# Changing a minibinder against a scabin-related ADP-ribosyltransferase

The target is a scabin-related ADP-ribosyltransferase from Pseudomonadota.

Target sequence: MNLYRYAPNPVSWIDPWGLACEGDGAGKPSGKPGFVFRGDGRSPDVVFSEGFQPLGKNTDLYNYALKNEPSIFVSTSKSPTAAREFAEMQGGGYVYTIKGQPGGIDVNAVLGSKSPFPHELEIAVPGGIHPSSIMGARQVDPNGSFIGPFIKNPVYVGN

Starting binder: QKYFYPKGYDDRPEPPENAPRFKTFEEFKKFMENFEEERKKRRKENGEDEEDEDFLDEVRRLAQ

Co-folded model of the target and the binder:
């Protein structure tokens, strides 16, 4: 048995009930929220106003990750590469840079060997993504390459 | 009629007419497996990881 397997599942990532045990400002998991990324063909004019909203009420992570049926989740990725490829699938678009979501679920960590598309490096976000969590966007051409400048979201609340 | 959509389209109330969509889960799964395999191959051939590192460096600078 190899004891080097990570047990990196920080409680703050998957605490859907929002009760902080030690997390009220001290003793947090050291995995500070980084950024997550989403490829989407919709323009910043729409996304900076609306954010990303789930379409359903199903809470089943396996079903969502496997079938993408309407759920409480919105998809993001830890990988800007994956995000560019989803924008490319849409004929070009944008990669949105999103502040780490405290309730975000690392699909590979939770589903393990059952994760159906592990290269997506998916973070499933229950409840959607508010515009104030979106730092900005970079345009992606039809070949998946970044083009143009980083477009800042004026309503972003970060530092 | 119910369809399966890839991520990026599956949470849009009105996906565009040209969105890939599949009547059966089997067709959807084959599409996604091929998409992942093509992405894996291209990443190896094109060195796209370097472009993403430059992008991540920019994100870090802007976040400060």

All structures and binding effects here were computed, and only experiments could confirm them.

## Round 1: Met32→Leu

The Met32→Leu variant was predicted to bind less tightly than the starting design. In the binder's first helix, Met32 had rested against the target's Phe86 and Phe117. Leucine kept Phe117 but exchanged Phe86 for Met89, and the binder's Phe35 also lost touch with Phe86. A shorter, branched side chain may have fitted this aromatic patch less well than flexible methionine.

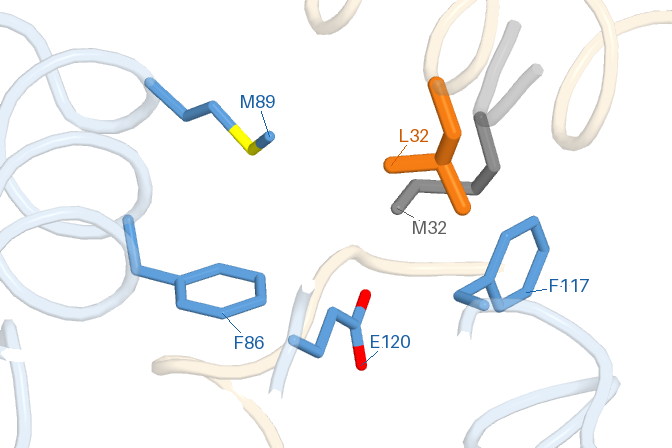
Met32→Leu beside the target's Phe86, Met89, Phe117 and Glu120, with the old side chain gray, the new one orange and target residues blue. These views use one predicted model apiece and draw its polar contacts as dashes; some don't hold up in repeat predictions, and the text doesn't count them.

## Round 2: Tyr9→Phe, Glu33→Asp, Glu36→Arg and Glu58→Leu

Together, these changes amounted to a predicted downgrade in binding. Phe9 lay against the target's Gln90 as tyrosine had, and position 33 still only grazed its Phe117. Arg36 gave up glutamate's packing on the target's Phe117 and His119. In the second helix, Leu58 traded a salt bridge with the target's Arg138 for contact with Phe150. Either loss could have mattered, but neither was tested alone.

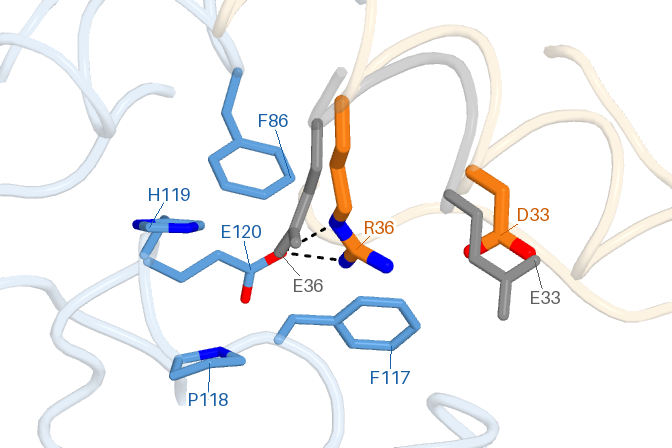
Glu36→Arg and Glu33→Asp near the target's Phe86, Phe117, Pro118, His119 and Glu120.

## Round 3: Asp10→Glu

With Asp10→Glu in place, predicted binding stayed about level. In the binder's N-terminal loop, aspartate had touched the target's Asn68. The longer glutamate formed a salt bridge with the target's Arg38, packed against Tyr64 and hydrogen-bonded to the Ser75 backbone. The binder's Lys7, however, lost its hydrogen bond to Asn68, which may have offset the gains. The starting design was retained.

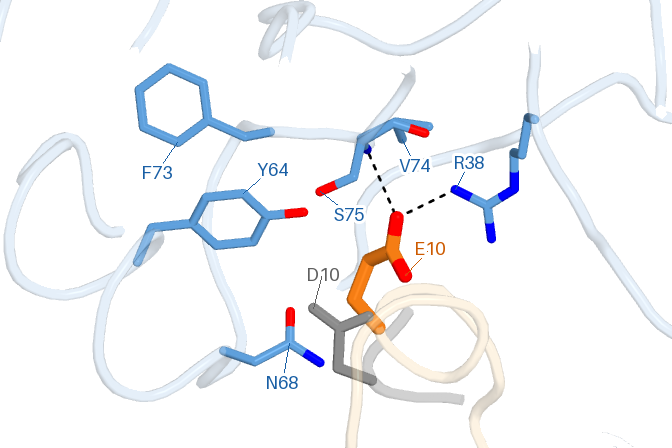
Asp10→Glu among target residues including Arg38, Tyr64, Asn68 and Ser75.

## Round 4: Met32→Tyr

With Met32→Tyr, the computed affinity for the target fell. Tyrosine kept the target's Phe86 and Phe117, reached Met89 and hydrogen-bonded to Glu120. Meanwhile, the binder's Lys7 lost its packing on the target's Tyr64 and Glu122 and its hydrogen bond to Asn68. The bulky ring may have disturbed this neighboring network. Both replacements suggested that methionine's slender, adaptable shape suited the site.

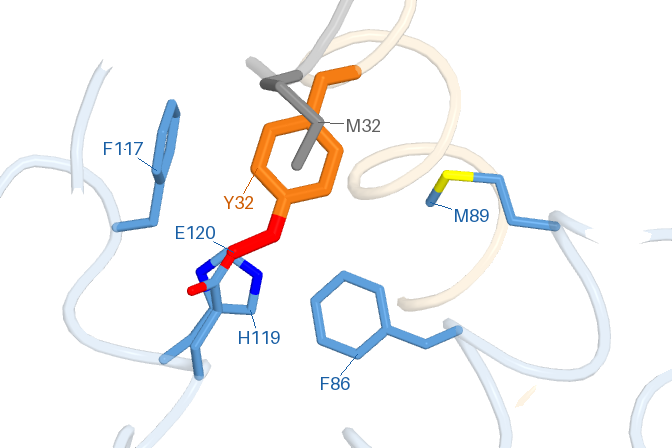
Met32→Tyr beside the target's Phe86, Met89, Phe117, His119 and Glu120.

## Round 5: Asp10→Glu, Arg12→Tyr, Phe25→Leu and Glu36→Arg

After these four changes, the predicted affinity was higher, and this became the best design so far. The loop's Arg12 had sat close to the target's Arg42, pairing two positive charges. Tyrosine removed that repulsion, kept the packing on Arg42 and the hydrogen bond to Gln90, and added hydrogen bonds to the target's Asp40 and Gly41 backbone.

Glu10 again engaged the target's Arg38, Tyr64 and Ser75. In the first helix, Leu25 kept the target's Leu66 but lost Lys67, while Arg36 lay against its Asp24 and His119. Tyr12 offered a plausible explanation, especially as Glu10 alone had been neutral, but the gain belonged to the combination.

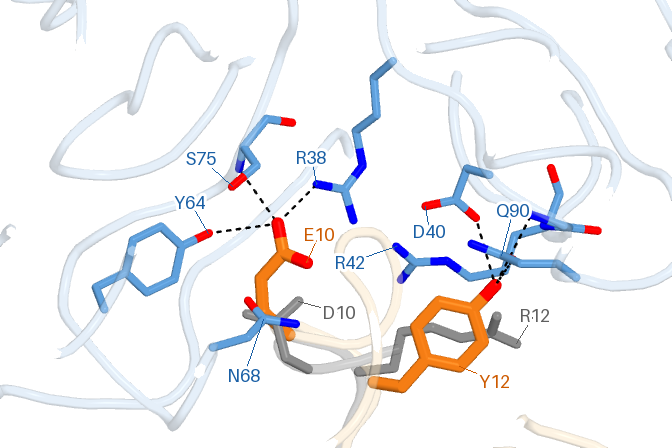
Arg12→Tyr and Asp10→Glu with target residues including Arg38, Asp40, Arg42, Tyr64 and Gln90.

## Round 6: Tyr9→Arg

The Tyr9→Arg variant was expected to bind less tightly than the best design so far. Tyrosine had packed against the target's Gln90, whereas arginine only brushed Arg38, Asp40, Leu55 and Gln90. The binder's Gly8 lost its backbone hydrogen bond to Arg38, and Glu10 let go of the target's Ser75 backbone. A flexible, positive side chain probably supported this loop less well than the ring had.

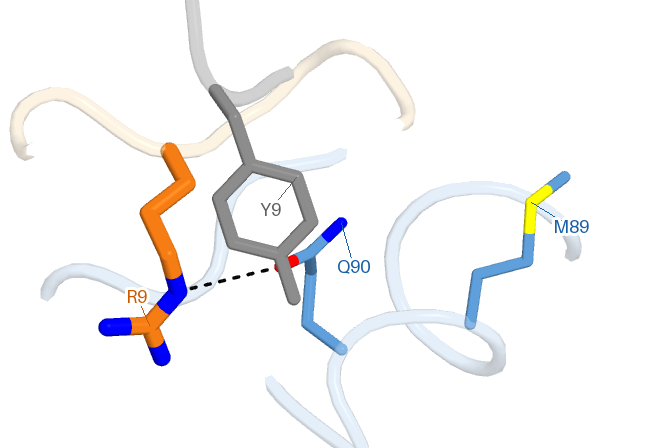
Tyr9→Arg beside the target's Met89 and Gln90.

## Round 7: Tyr5→Lys, Gly8→Asp, Lys40→Arg and Leu56→Tyr

This set was a large predicted downgrade, and the complex could not be modelled with confidence. Previously, the backbones of the binder's Tyr5 and Gly8 had hydrogen-bonded to the target's Asn68 and Arg38, respectively. Lys40 had contacted the target's Gly23 and Asp24, and Leu56 had nestled against its Ser30, Phe37 and Pro80. Replacing glycine might have strained the loop, or tyrosine might have crowded the second helix, but without a reliable structure these remained guesses.

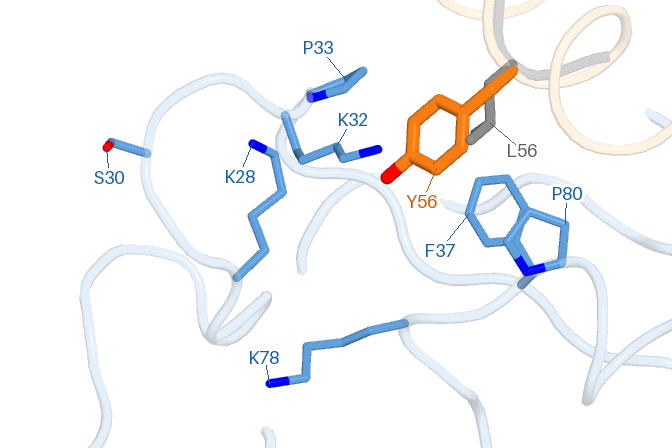
Leu56→Tyr with target residues including Ser30, Phe37 and Pro80.

## Round 8: Gln1→Leu, Glu10→Trp, Asp11→Leu and Arg60→Asp

With these changes in place, predicted binding fell sharply. Trp10 packed on the target's Leu55 and Pro70 but surrendered glutamate's salt bridge and hydrogen bonds. Leu11 lost aspartate's salt bridges to the target's Arg38 and Arg42, and neighboring Tyr12 lost its bonds to Asp40 and Gly41. Asp60 dropped a contact with the target's Lys32, while position 1 had no lasting contact either way. Hydrophobic side chains probably served the charged surface under the loop poorly, though no single change could be blamed.

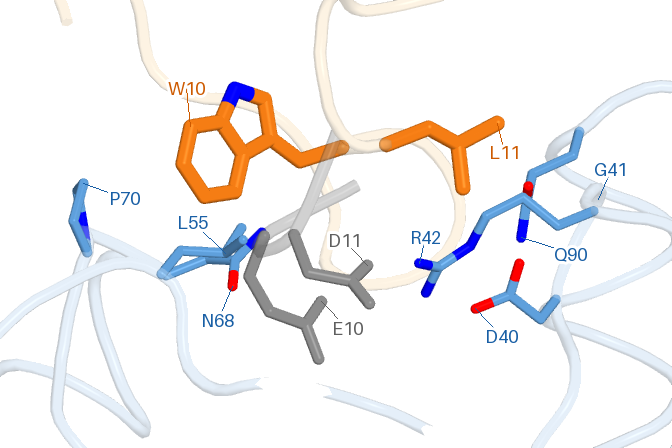
Glu10→Trp and Asp11→Leu, with the old binder laid onto the new pose, near target residues including Asp40, Arg42, Leu55 and Pro70.

## Round 9: Asp11→Thr

With Asp11→Thr, the modelled affinity rose, and the change was carried forward. Aspartate had paired with the target's Arg38 and Arg42 but also lay near the negative Asp40. Threonine hydrogen-bonded to both arginines, added a backbone hydrogen bond to Arg42 and packed on the target's Val74. A small, neutral polar residue may have satisfied this mixed-charge site without the repulsion, at least in this version of the binder.

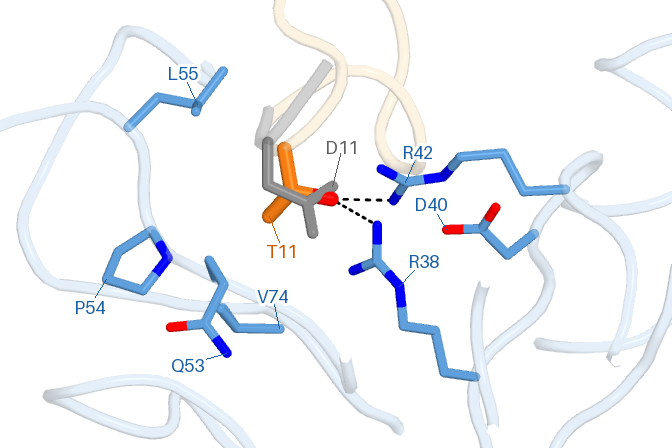
Asp11→Thr among target residues including Arg38, Asp40, Arg42 and Val74.

## Round 10: Pro20→Leu

After Pro20→Leu, the predicted affinity was higher again, making this the best design so far. Both side chains, in the loop leading to the first helix, barely reached the target's Met89, so direct contact did not explain the gain. Elsewhere, the binder's Lys7 gained a backbone hydrogen bond to the target's Gln90 and Leu25 met Lys67, while Pro13 left the target's Leu55 and Met32 left Phe86. Removing proline's rigid ring may have let the loop settle differently.

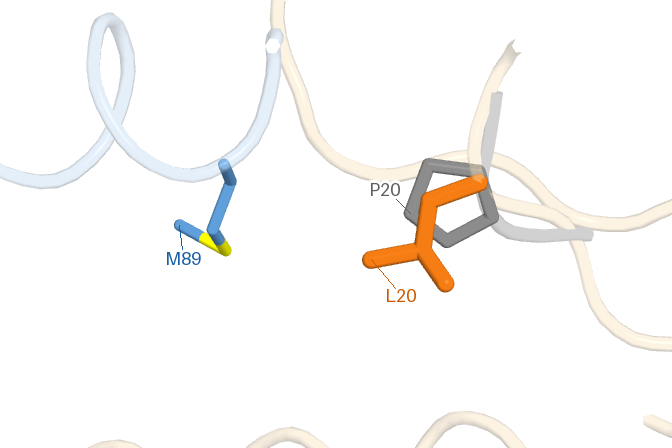
Pro20→Leu near the target's Met89.

## Round 11: Glu51→Arg

The Glu51→Arg variant was predicted to bind about as well as the best design so far and was not kept. In the second helix, glutamate had packed on the target's Phe146 and hydrogen-bonded to its backbone. Arginine made no persistent contact, suggesting that these interactions contributed little.

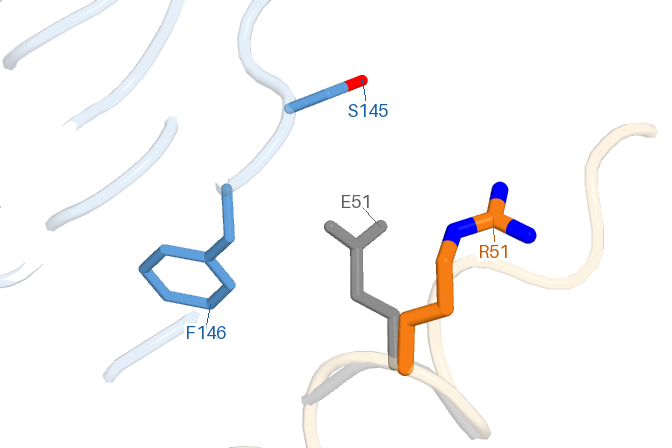
Glu51→Arg beside the target's Ser145 and Phe146.

## Round 12: Tyr9→His

Tyr9→His counted as a downgrade to predicted binding. Histidine still packed on the target's Gln90 and added hydrogen bonds to it and to the Met89 backbone. Yet the binder's Lys2 lost its salt bridge to the target's Glu69, Lys7 its hydrogen bond to Asn68, and Gly8 its bond to Arg38. As with arginine, replacing tyrosine seemed to shift the surrounding loop.

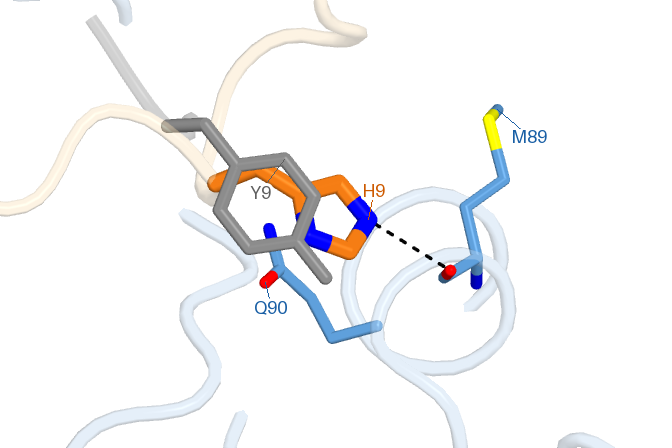
Tyr9→His beside the target's Met89 and Gln90.

## Round 13: Thr11→Asp

With Thr11→Asp in place, computed binding held roughly level, so threonine stayed. Aspartate replaced threonine's side-chain hydrogen bonds with a salt bridge to the target's Arg38, kept the backbone bond to Arg42 and packed on Val74. This reversal of round 9 did not undo its gain. With Leu20 now present, aspartate showed no close approach to the target's Asp40, so threonine's advantage may have depended on how the loop sat.

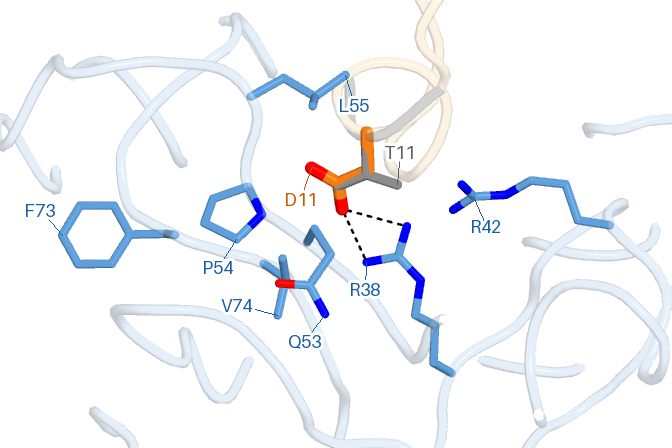
Thr11→Asp with target residues including Arg38, Arg42, Gln53 and Val74.

## Round 14: Gly8→Ile

With Gly8→Ile, the predicted affinity dropped. Isoleucine packed against the target's Phe86 and Gln90, but glycine's backbone hydrogen bond to Arg38 disappeared, as did the one from the binder's Lys7 to Gln90. Glycine allows close approach and unusual backbone angles, which probably mattered more here than added hydrophobic contact.

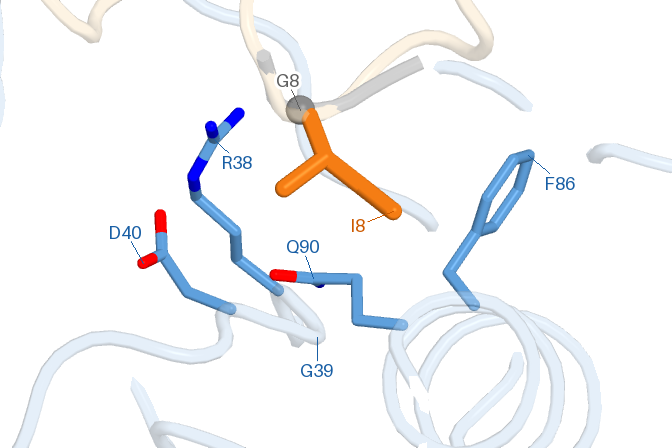
Gly8→Ile among the target's Arg38, Gly39, Asp40, Phe86 and Gln90.

## Round 15: Phe35→Tyr, Arg43→Ala, Phe55→Tyr and Arg60→Gln

After this group of changes, the expected affinity was lower. Tyr35 kept its packing on the target's Glu85 and Met89 and added hydrogen bonds to Glu88 and the Glu85 backbone. Tyr55 stayed in the largely hydrophobic pocket around the target's Phe37 and Val95, gaining a hydrogen bond to Thr97. Gln60 only skimmed the target's Phe35, where arginine had made no steady contact.

Ala43 lost arginine's packing on the target's Thr81 and salt bridge with Glu85. That loss, or the cost of burying new hydroxyl groups, could have outweighed the added bonds.

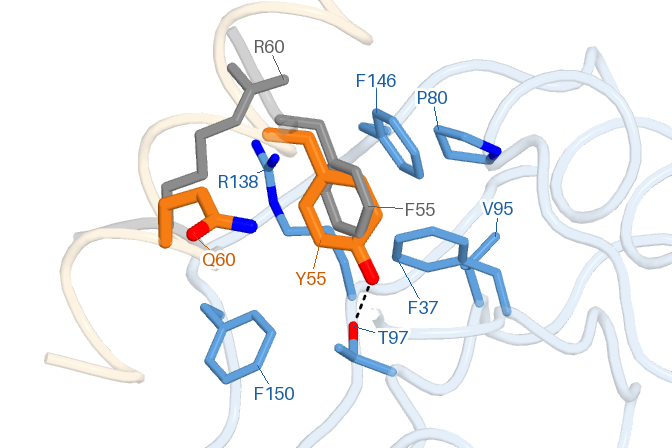
Phe55→Tyr and Arg60→Gln, with target residues including Phe37, Val95, Thr97 and Phe146.

## Round 16: Phe4→Tyr

The Phe4→Tyr variant was expected to bind about as well as the best design so far, which remained unchanged. Both rings, near the start of the binder's loop, lay against the target's Lys67. The added hydroxyl found no target partner.

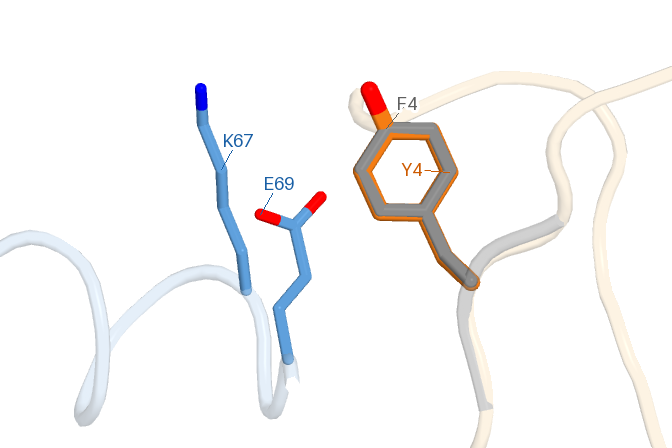
Phe4→Tyr beside the target's Lys67 and Glu69.

## Round 17: Tyr5→Leu

Tyr5→Leu came out as a neutral change for predicted binding and was not adopted. This loop position hydrogen-bonded to the target's Asn68 through its backbone, which leucine did equally well, so the side chain apparently mattered little.

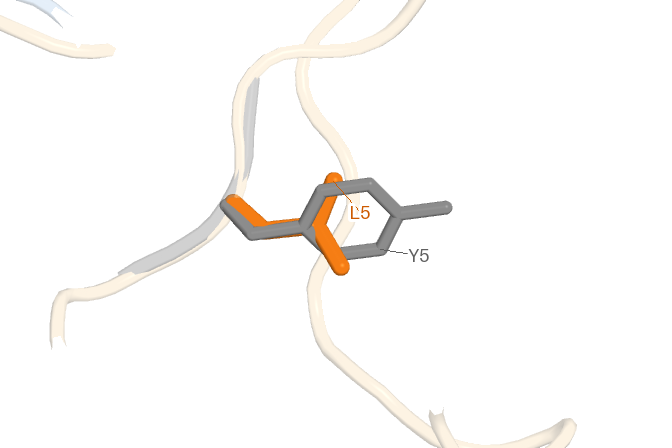
Tyr5→Leu, with no target residue close enough to be drawn.

## The final design

The best design overall came from round 10 and carried Asp10→Glu, Asp11→Thr, Arg12→Tyr, Pro20→Leu, Phe25→Leu and Glu36→Arg. It was predicted to bind far better than the starting design, with a confidently modelled interface.

Final binder: QKYFYPKGYETYPEPPENALRFKTLEEFKKFMENFREERKKRRKENGEDEEDEDFLDEVRRLAQ

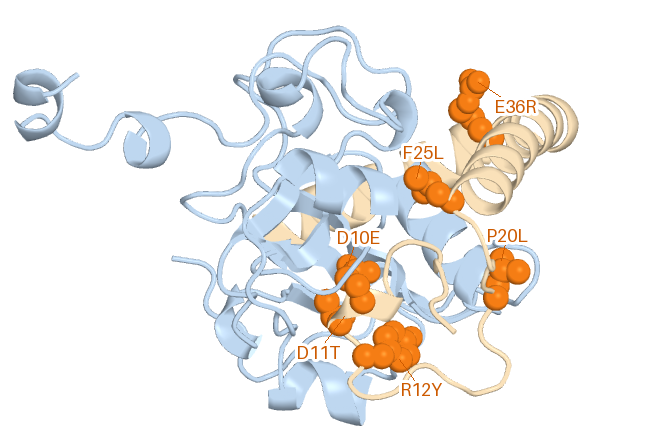
The final complex, with the target pale blue, the binder pale orange and side chains that differ from the start as orange spheres.

## What the predictions favor for this target

In the binder's loop, the predictions favored glycine at 8 for close approach to the target's Arg38, and tyrosine at 9 against Gln90. Position 10 suited an acidic residue, 11 a small polar or acidic one, and 12 tyrosine, which avoided a positive charge beside the target's Arg42. The binder's Lys7, never varied, paired with the target's Glu120 and Glu122. Leucine was preferred to proline at 20, apparently indirectly.

In the first helix, methionine was favored at 32, near the target's Met89 and Phe117, while the binder's Arg39, Arg42 and Arg43 met the acidic Glu85 and Glu88. The second helix laid hydrophobic Phe55, Leu56, Val59 and Leu62 over the surface around the target's Phe37, Pro80 and Met135, flanked by salt bridges from Asp52 to its Arg84 and Glu58 to its Arg138. These second-helix contacts and arginines persisted but were not tested singly.

The predictions argued against bulk at binder position 8, arginine or histidine at 9, leucine or tyrosine at 32 and, less certainly, hydrophobic residues at 10 and 11. Positions 4, 5 and 51 tolerated the replacements tried. Extra contacts at one position were often no help when neighboring residues lost theirs.